# Side-chain replacements in a minibinder against a Liquorilactobacillus FliH/HrpE domain-containing protein

The target was the flagellar assembly protein FliH/type III secretion system HrpE domain-containing protein from Liquorilactobacillus.

Target sequence: MKSSAKSILKQAAVAESGQAKAIITKQPLKKTSAAETEKLWLEDGTLNPQTKLISPEKQIELKSVRQQIIDQAKKDAERLKQQGYQAGEAAGQKAGYQAGYQKGLSAGQQAAEKITAQAEKNMQTAMTTTQKYVLERKRELMQFVIKMAETLVKKELDQDPTAINAILQPILLQMQQPEQLLIIRAHPRYHQQLERQMKLEKQKLPGFRYLILDDADKSAYQVSVESDEGLTSFDLGQELERFLQQAEKQVI

Starting binder sequence: MSIISIIIIILEFVIPIAKEVLDSLDDDDEDDKELKIAIKTLIALFESALKKYKEREKEEKRRR

Predicted structure:
């Protein structure tokens, strides 16, 4: 038991409790000489009966040696008690620190996860809102550019009547019967230009027939072509509006 | 940037969009047939205007 208790006390001393209340001084055991002790004691450890001359002073000295042994045992017991207390306090403080650290870490991680999740949700909402804003600005830009293109084309038609031929060419290319009668209804300002163009087409196709009808009720941006295949009408404003609606569907 | 250069940029922006709209239309749909003719006509007008403004841009650069 003493060897085990001393080992425990040494380990507890490393724990450093911060209070040094147990001042334990080591005093050597007082011993009479070994020769005197053997005369007093038999080899079985009992008092020698033939030594009745043990002086009162030797009895007092033996009591003093016994008391020194008891006192040392009390000192050793107190040291072990202090080492046990310090070891228990250190273990408890370490366990409490570890538990508090892990609890704090877990709580901190959970709080950080919640903050991160909310930030990601807010980011996703901001990105979606930004995408909607950008698409609406693209739509507005499209409308502006197409409206400007309309103004430019109208100006070209106003300045150069031969630009009407760009309206006719796609309509003529869709016709499958080249030797039919075409009735072209357009503003009177285009009559001469239309007559020149239709004469050129007739030279290419001798069976080609046409009639140009002036219609002062048509704007300078409207043309109608009637044939055996049907009626095709072009109105720049209407067709640009239809184009804008189709273009907006594809951008969005 | 000159006004003519701005006009060229506008027309060069619109023409590809019109061609893409034309390519998206179904030849078999009767409503799309009429719209295809209209879009082809608009493209022809835009290209005619673009050609004329590009020639005007060349003329202005040469005079300088």
């Amino acid at each position: 038991m003493k060897s085990s208790a001393k080992s425990i006390l040494k380990q507890a001393a490393v724990a450093e409790s911060g209070q040094a209340k147990a001042i334990i001084t080591k005093q050597p055991l007082k011993k009479t000489s070994a020769a005197e002790t053997e005369k007093l004691w038999l080899e079985d450890g009992t008092l020698n009966p033939q030594t009745k001359l043990i002086s009162p002073e030797k009895q007092i000295e033996l009591k003093s040696v016994r008391q020194q042994i008891i006192d040392q045992a009390k000192k050793d017991a107190e040291r072990l008690k202090q080492q046990g207390y310090q070891a228990g306090e250190a273990a408890g403080q370490k366990a409490g620190y570890q538990a508090g650290y892990q609890k704090g870490l877990s709580a901190g991680q959970q709080a950080a996860e919640k903050i991160t999740a909310q930030a990601e949700k807010n980011m996703q909402t901001a990105m979606t809102t930004t995408q909607k804003y950008v698409l609406e600005r693209k739509r507005e830009l499209m409308q502006f550019v197409i409206k400007m293109a309309e103004t430019l084309v109208k100006k070209e038609l106003d300045q150069d009547p031969t630009a009407i031929n760009a309206i006719l060419q796609p309509i003529l290319l869709q016709m499958q019967q080249p030797e039919q009668l075409l009735i072209i209804r357009a503003h009177p300002r285009y009559h001469q230009q239309l007559e020149r163009q239709m004469k050129l087409e007739k030279q290419k196709l001798p069976g080609f027939r046409y009639l140009i009808l002036d219609d002062a009720d048509k704007s300078a941006y409207q043309v109608s072509v009637e044939s055996d295949e049907g009626l095709t009408s072009f109105d720049l404003g209407q067709e640009l509006e239809r184009f804008l609606q189709q273009a907006e569907k594809q951008v969005i | 940037m000159s006004i003519i250069s701005i006009i060229i940029i506008i027309l060069e922006f619109v023409i590809p969009i019109a061609k893409e709209v034309l390519d998206s239309l179904d030849d078999d749909d009767e409503d799309d047939k009429e719209l295809k003719i209209a879009i082809k006509t608009l493209i022809a007008l835009f290209e005619s205007a673009l050609k004329k403004y590009k020639e005007r841009e060349k003329e202005e650069k040469r005079r300088r």

None of these binders was made or assayed, so all structures and effects on binding are computed predictions.

## 1. Candidate E34K/L42F

The calculation disfavored E34K/L42F relative to the starting design, which remained the baseline. In the binder's second helix, Glu34 had lain just within reach of target Arg242, and lysine put a like charge there. Phe42 kept the leucine's contacts with target Phe234, Glu239, Leu240 and Phe243 and added Leu236. Despite small gains elsewhere, binder Leu45 lost target Ile167 and Phe234, and binder Phe46 lost target Leu240. Charge repulsion, crowding by the ring, or both may have been responsible.

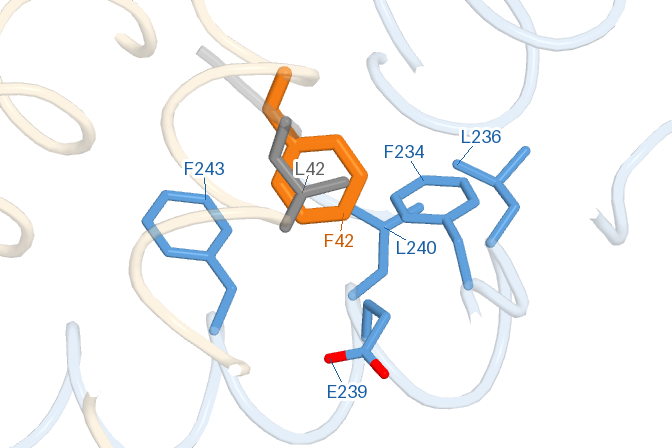
Close-up of L42F, with the old side chain in gray, the new one in orange, and target Phe234, Leu236, Glu239, Leu240 and Phe243 in blue. The close-ups each come from a single predicted structure, whose polar contacts are dashed; the text goes by what most predictions agree on, which may be fewer bonds.

## 2. Candidate V14S

With V14S, computed binding went down sharply, and the replacement was discarded. Val14, in the binder's first helix, had rested against target Ala149 and Phe243. The serine variant could not be placed reliably on the target. A small polar side chain probably left this hydrophobic site underfilled and offered its hydroxyl no good partner.

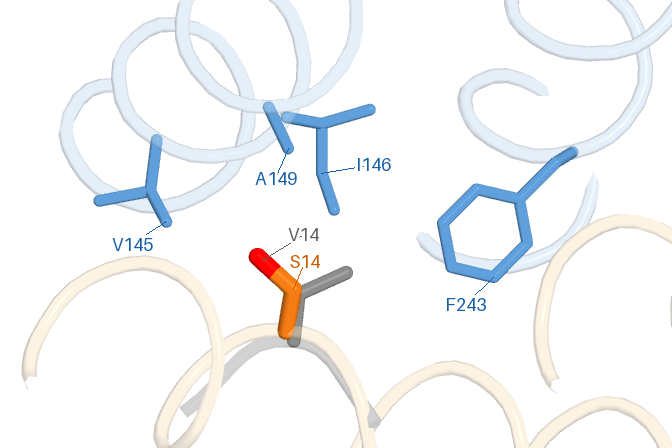
Position 14 in V14S, shown with target Val145, Ile146, Ala149 and Phe243.

## 3. Candidate T41I

T41I was more likely to bind, by the model, and became the baseline. Thr41, in the binder's second helix, had contacted target Ile167 and Phe234. Isoleucine retained these and extended to Pro170 and Ile171, while binder Leu11 gained contact with target Leu152. Isoleucine is branched like threonine but larger and without a hydroxyl, which plausibly suited this nonpolar patch.

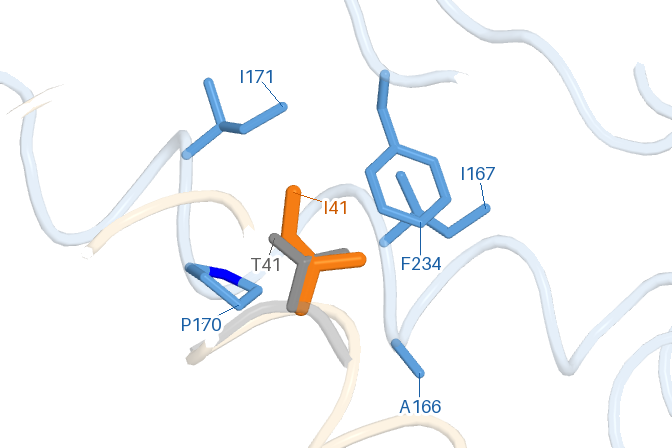
T41I among target Ala166, Ile167, Pro170, Ile171 and Phe234.

## 4. Candidate I17A/A38L/F46A/K52R

The combination I17A/A38L/F46A/K52R scored far below the T41I baseline and was dropped. Binder Ile17 had covered target Met142 and Phe243, and binder Phe46 had covered target Ala149, Val153 and Leu240. Binder Ala38 had sat against target Glu239, while binder Lys52 formed salt bridges with target Glu156 and Asp160.

No dependable complex emerged, so the new contacts were unknown. Arginine preserved the positive charge, making the hydrophobic surface removed at 17 and 46, or the bulk added at 38, likelier causes, though none was isolated.

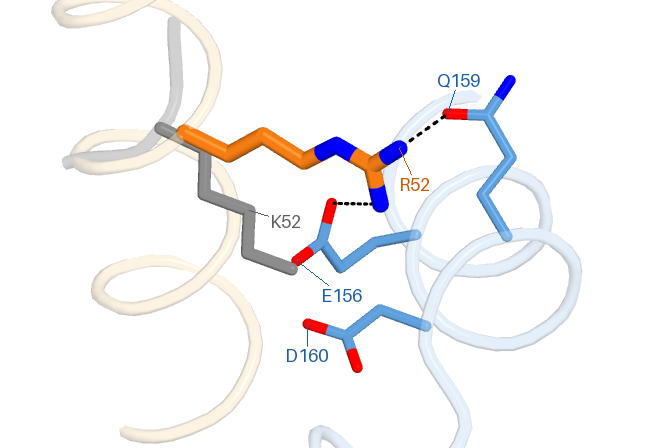
K52R beside target Glu156, Gln159 and Asp160.

## 5. Candidate I17V

I17V left computed binding essentially unchanged and was not adopted. In the binder's first helix, valine reached target Met142 and Phe243 just as isoleucine had, and binder Phe13 gained contact with target Met142. The extra carbon of isoleucine thus appeared dispensable.

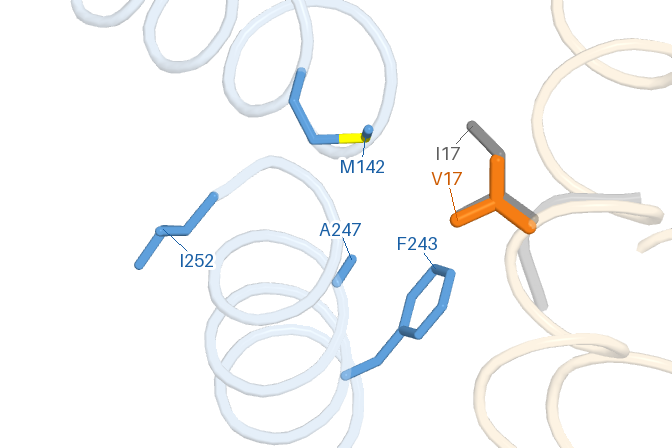
I17V with target Met142, Phe243, Ala247 and Ile252.

## 6. Candidate I10K/F13I/L35F/A38V

I10K/F13I/L35F/A38V was expected to hurt binding considerably, and the baseline stood. In the binder's first helix, Lys10 retained target Met148 and added Phe144, but brought a charge to a hydrophobic surface. Ile13 only grazed target Val145, which the phenylalanine had covered. In the binder's second helix, Phe35 still met target Arg242 and Gln246, and Val38 still met target Glu239. The weaker hydrophobic face of the first helix was one possible explanation, although the contacts could not apportion the loss.

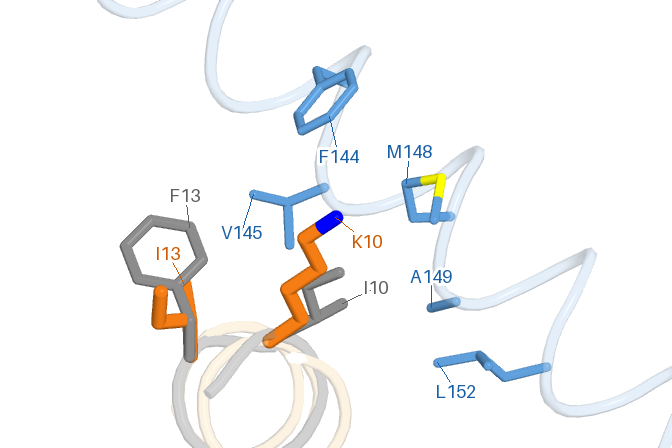
I10K and F13I opposite target Phe144, Val145, Met148, Ala149 and Leu152.

## 7. Candidate I10M/I17F/L35D/K52H

The model rated I10M/I17F/L35D/K52H much less likely to bind than the baseline, so it was set aside. Binder Met10 kept target Met148, and binder Phe17 added target Ala247 to the isoleucine's contacts. Binder Asp35 exchanged the leucine's packing for a salt bridge with target Arg242 and a hydrogen bond to Gln246. Binder His52 still touched target Glu156 but lost the salt bridges to Glu156 and Asp160.

Although binder Tyr53 gained target Leu152, binder Val14 separated from target Ala149 and Phe243, and binder Val21 from target Ala247. The ring at 17 may have propped the first helix away from the target, and the new polar interactions evidently did not offset the combined losses.

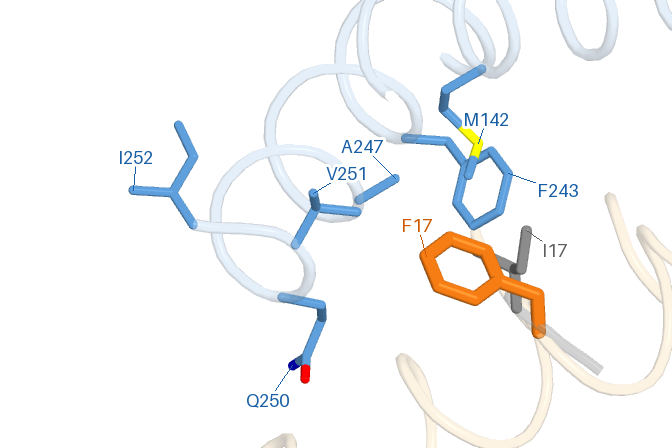
I17F near target Met142, Phe243, Ala247, Gln250, Val251 and Ile252.

## 8. Candidate E34D/I39W

Computed binding fell steeply for E34D/I39W, and neither replacement was kept. Binder Asp34 lost the glutamate's marginal contact with target Arg242. Binder Trp39 spread from the isoleucine's partner, target Phe243, onto Arg242 and Gln246. Meanwhile, binder Leu11, Val14 and Val21 lost target Leu152, Ala149 and Phe243, respectively. This pattern suggested that the large indole on the second helix gained its contacts by displacing the first helix.

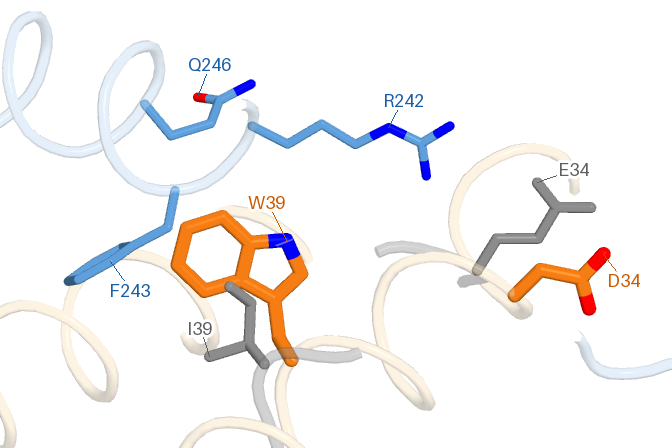
I39W and E34D with target Arg242, Phe243 and Gln246.

## 9. Candidate A38M/F46D

A38M/F46D was strongly disfavored by the calculation and was not carried forward. Binder Ala38 had fitted against target Glu239, and binder Phe46 against target Ala149, Val153 and Leu240. The model found no convincing arrangement for the new complex. Burying a carboxylate in the hydrophobic site at 46 would be costly, but the long methionine at 38 could also have contributed.

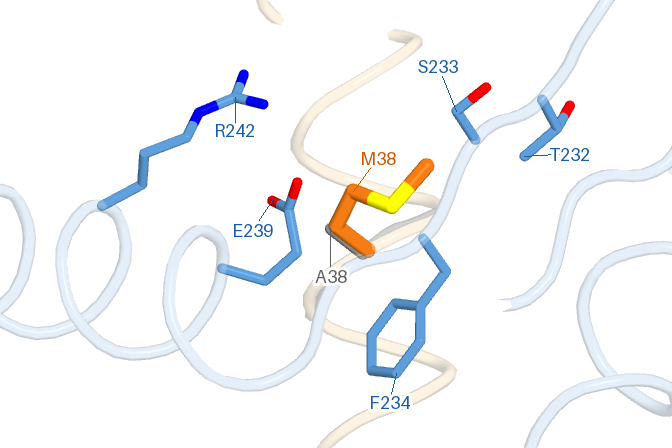
A38M alongside target Thr232, Ser233, Phe234, Glu239 and Arg242.

## 10. Candidate A38S

A38S scored about level with the baseline, which therefore kept its alanine. Binder Ser38 preserved the contact with target Glu239 and added a hydrogen bond to it. The site apparently accepted a small polar group, with the new bond perhaps only repaying the cost of taking those groups out of water.

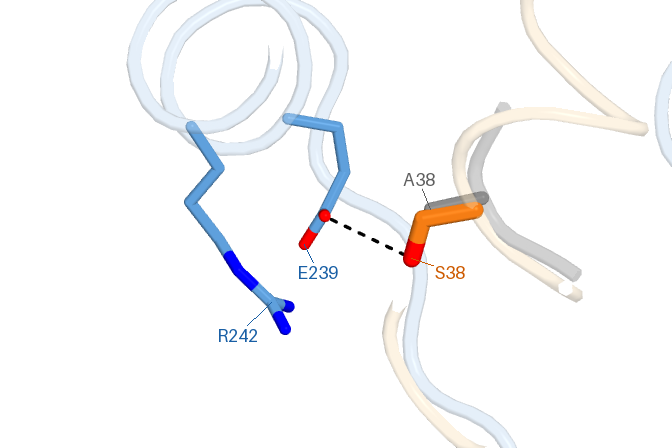
A38S next to target Glu239 and Arg242.

## 11. Candidate E20F/E34L/A38L/A44H

E20F/E34L/A38L/A44H scored well below the baseline and was rejected. Binder Phe20 lay against target Gln250 in place of the glutamate's backbone hydrogen bond, and binder Leu34 traded a glancing contact with target Arg242 for one with Thr232. Binder Leu38 reached target Phe234 as well as Glu239, and binder His44 reached target Pro170 as well as Ala166.

Elsewhere, binder Ser24 kept only packing contact with target Gln250, losing its hydrogen bond, while binder Val14 lost target Ala149 and binder Leu35 lost target Arg242. Every candidate with a residue larger than serine at 38 had fared poorly, consistent with limited room there, but each carried other replacements.

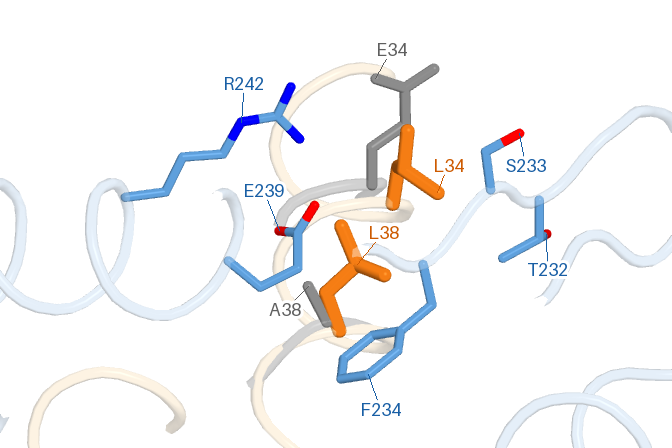
A38L and E34L with target Thr232, Ser233, Phe234, Glu239 and Arg242.

## 12. Candidate E20I/A44N

The calculation favored E20I/A44N, and both replacements joined T41I in the baseline. Binder Ala44 had contacted only target Ala166. Asparagine kept that contact, extended to target Pro170, and hydrogen-bonded to Gln169 and the backbone of Ala166. Binder Ile20 gave up the backbone hydrogen bond to target Gln250 and merely brushed that residue. An amide matched to polar partners beside the hydrophobic patch was the more evident source of the gain, although neither replacement was examined alone.

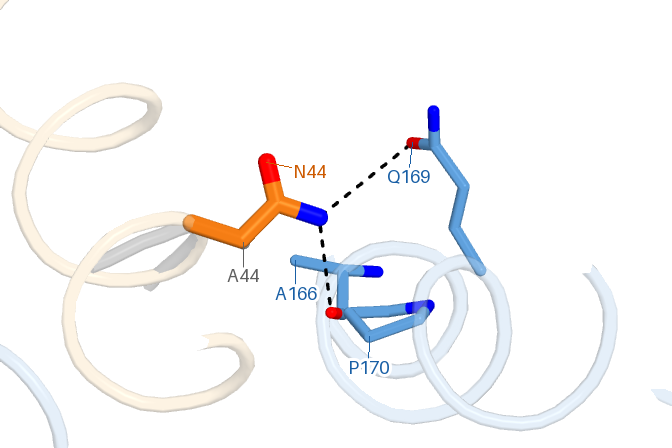
A44N with target Ala166, Gln169 and Pro170.

## 13. Candidate I17V/K19Y/K40R/A49L

Computed binding went up with I17V/K19Y/K40R/A49L, and the whole set entered the baseline. Binder Ala49 had made no lasting target contact, whereas leucine reached target Leu152, Val153 and Glu156. Binder Val17 kept target Met142 and Phe243 and added Val251. Binder Tyr19, like the lysine before it, had no consistent partner, and binder Arg40 only skimmed target Pro170 and Gln174.

Binder Phe13 gained target Met142, while binder Ser24 lost its hydrogen bond to target Gln250 and binder Phe46 lost target Leu240. Because I17V alone had been neutral in an earlier baseline, the added hydrophobic coverage from Leu49 was a plausible, though unproven, explanation.

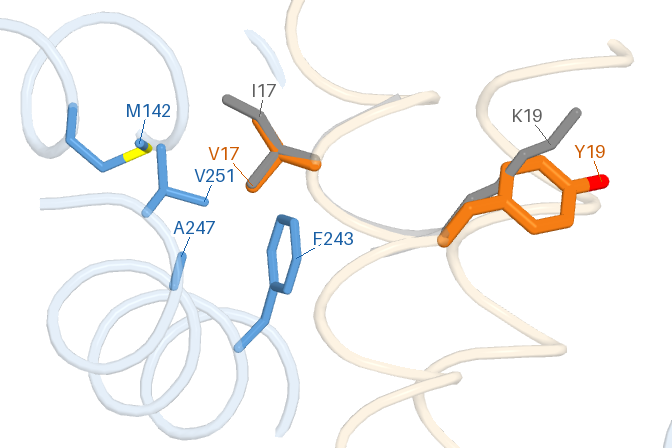
I17V and K19Y, shown with target Met142, Phe243, Ala247 and Val251.

## 14. Candidate F46W

F46W was expected neither to help nor to hurt appreciably, and phenylalanine was retained. Binder Trp46 kept target Ala149 and Val153, reached Leu240 and Phe243, and hydrogen-bonded to the backbone of Ala149. Binder Ile10 and Leu11 gained target Ala149 and Leu152, respectively, but binder Leu45 lost target Phe234. The site seemed to accommodate either aromatic ring, and the additional contacts brought no clear predicted advantage.

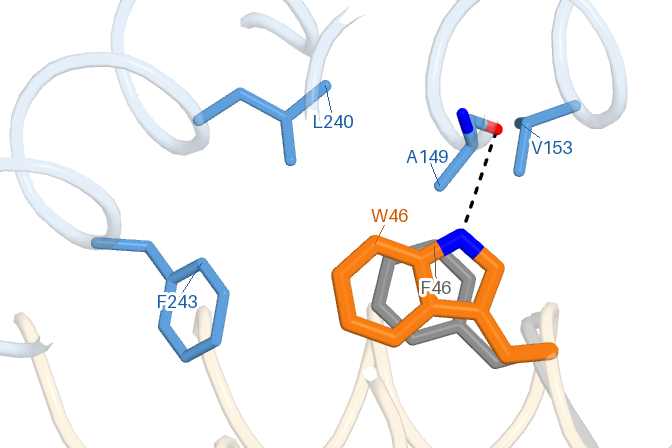
F46W among target Ala149, Val153, Leu240 and Phe243.

## 15. Candidate V21N

By the model, V21N was less likely to bind, and the baseline kept its valine. In the binder's first helix, asparagine met the same target residues: Phe243, Gln246 and Ala247. However, binder Ser24 lost target Gln250, and binder Ile39 lost target Phe243. Unlike binder Asn44, this amide gained no hydrogen bond to the target, so it probably paid for partial burial without compensation.

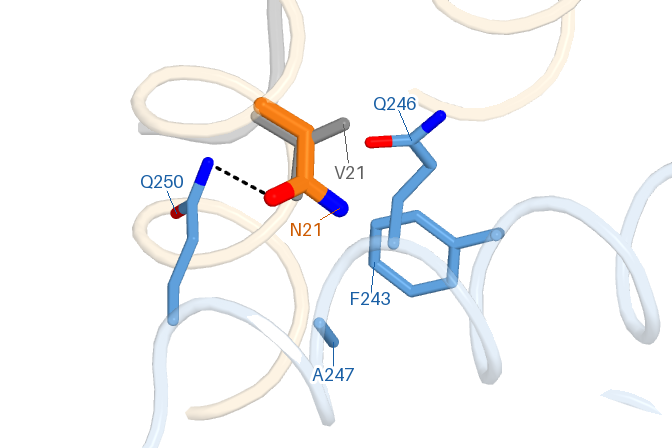
V21N facing target Phe243, Gln246, Ala247 and Gln250.

## 16. Candidate V14A/A18S/L25F/E34A

V14A/A18S/L25F/E34A lowered computed binding substantially and was discarded. Binder Val14 had sat firmly against target Ala149, whereas alanine made only tenuous contact with Ile146, Ala149 and Phe243. Binder Ser18 brought a hydroxyl to the alanine's site against target Phe243. In the binder's loop, Phe25 contacted target Gln246 more fully than leucine had, and binder Ala34 lost the faint contact with target Arg242.

Binder Leu35 and Ile39 also lost target Gln246 and Phe243, respectively. The result agreed with V14S in suggesting that position 14 needed valine's hydrophobic bulk, although the other replacements may have shared responsibility.

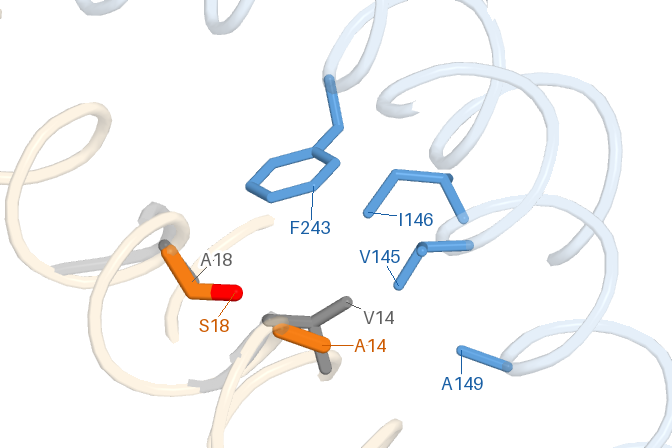
V14A and A18S with target Val145, Ile146, Ala149 and Phe243.

## Final design and features favored by the predictions

The best design was candidate 13, carrying I17V/K19Y/E20I/K40R/T41I/A44N/A49L. It scored far above the starting design, and its interface was predicted with confidence.

Final binder sequence: MSIISIIIIILEFVIPVAYIVLDSLDDDDEDDKELKIAIRILINLFESLLKKYKEREKEEKRRR

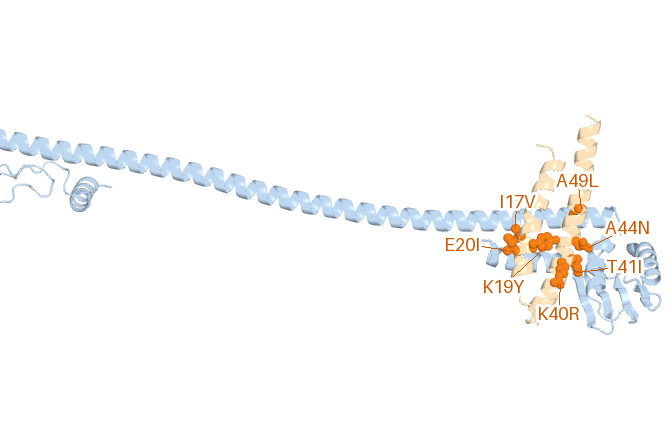
The whole final complex, with the target in pale blue, the binder in pale orange, and side chains that differ from the start as orange spheres.

The predictions favored a continuous, closely fitted hydrophobic face across both binder helices. On the first, Ile7, Ile10, Phe13 and Val14 covered the target helix from Met142 to Leu152, while Val17, Ala18 and Val21 gathered around target Phe243. Single replacements supported a nonpolar side chain at 14 and 21, and either valine or isoleucine at 17.

On the binder's second helix, the calculation favored isoleucine over threonine at 41, against target Ile167, Pro170, Ile171 and Phe234. Binder Leu42, Leu45, an aromatic residue at 46 and Leu49 continued the hydrophobic face, and either alanine or serine suited position 38. Polar residues fitted where they had partners: binder Asn44 with target Gln169 and the Ala166 backbone, and binder Lys52 with target Glu156 and Asp160.

The predictions most directly disfavored polar side chains at binder positions 14 and 21. Evidence from combined replacements also argued against lysine at 34, charge at 10 or 46, alanine at 14, 17 or 46, and added bulk at 17, 38, 39 or 42. Larger side chains appeared most useful where they filled open space without dislodging the binder's existing contacts.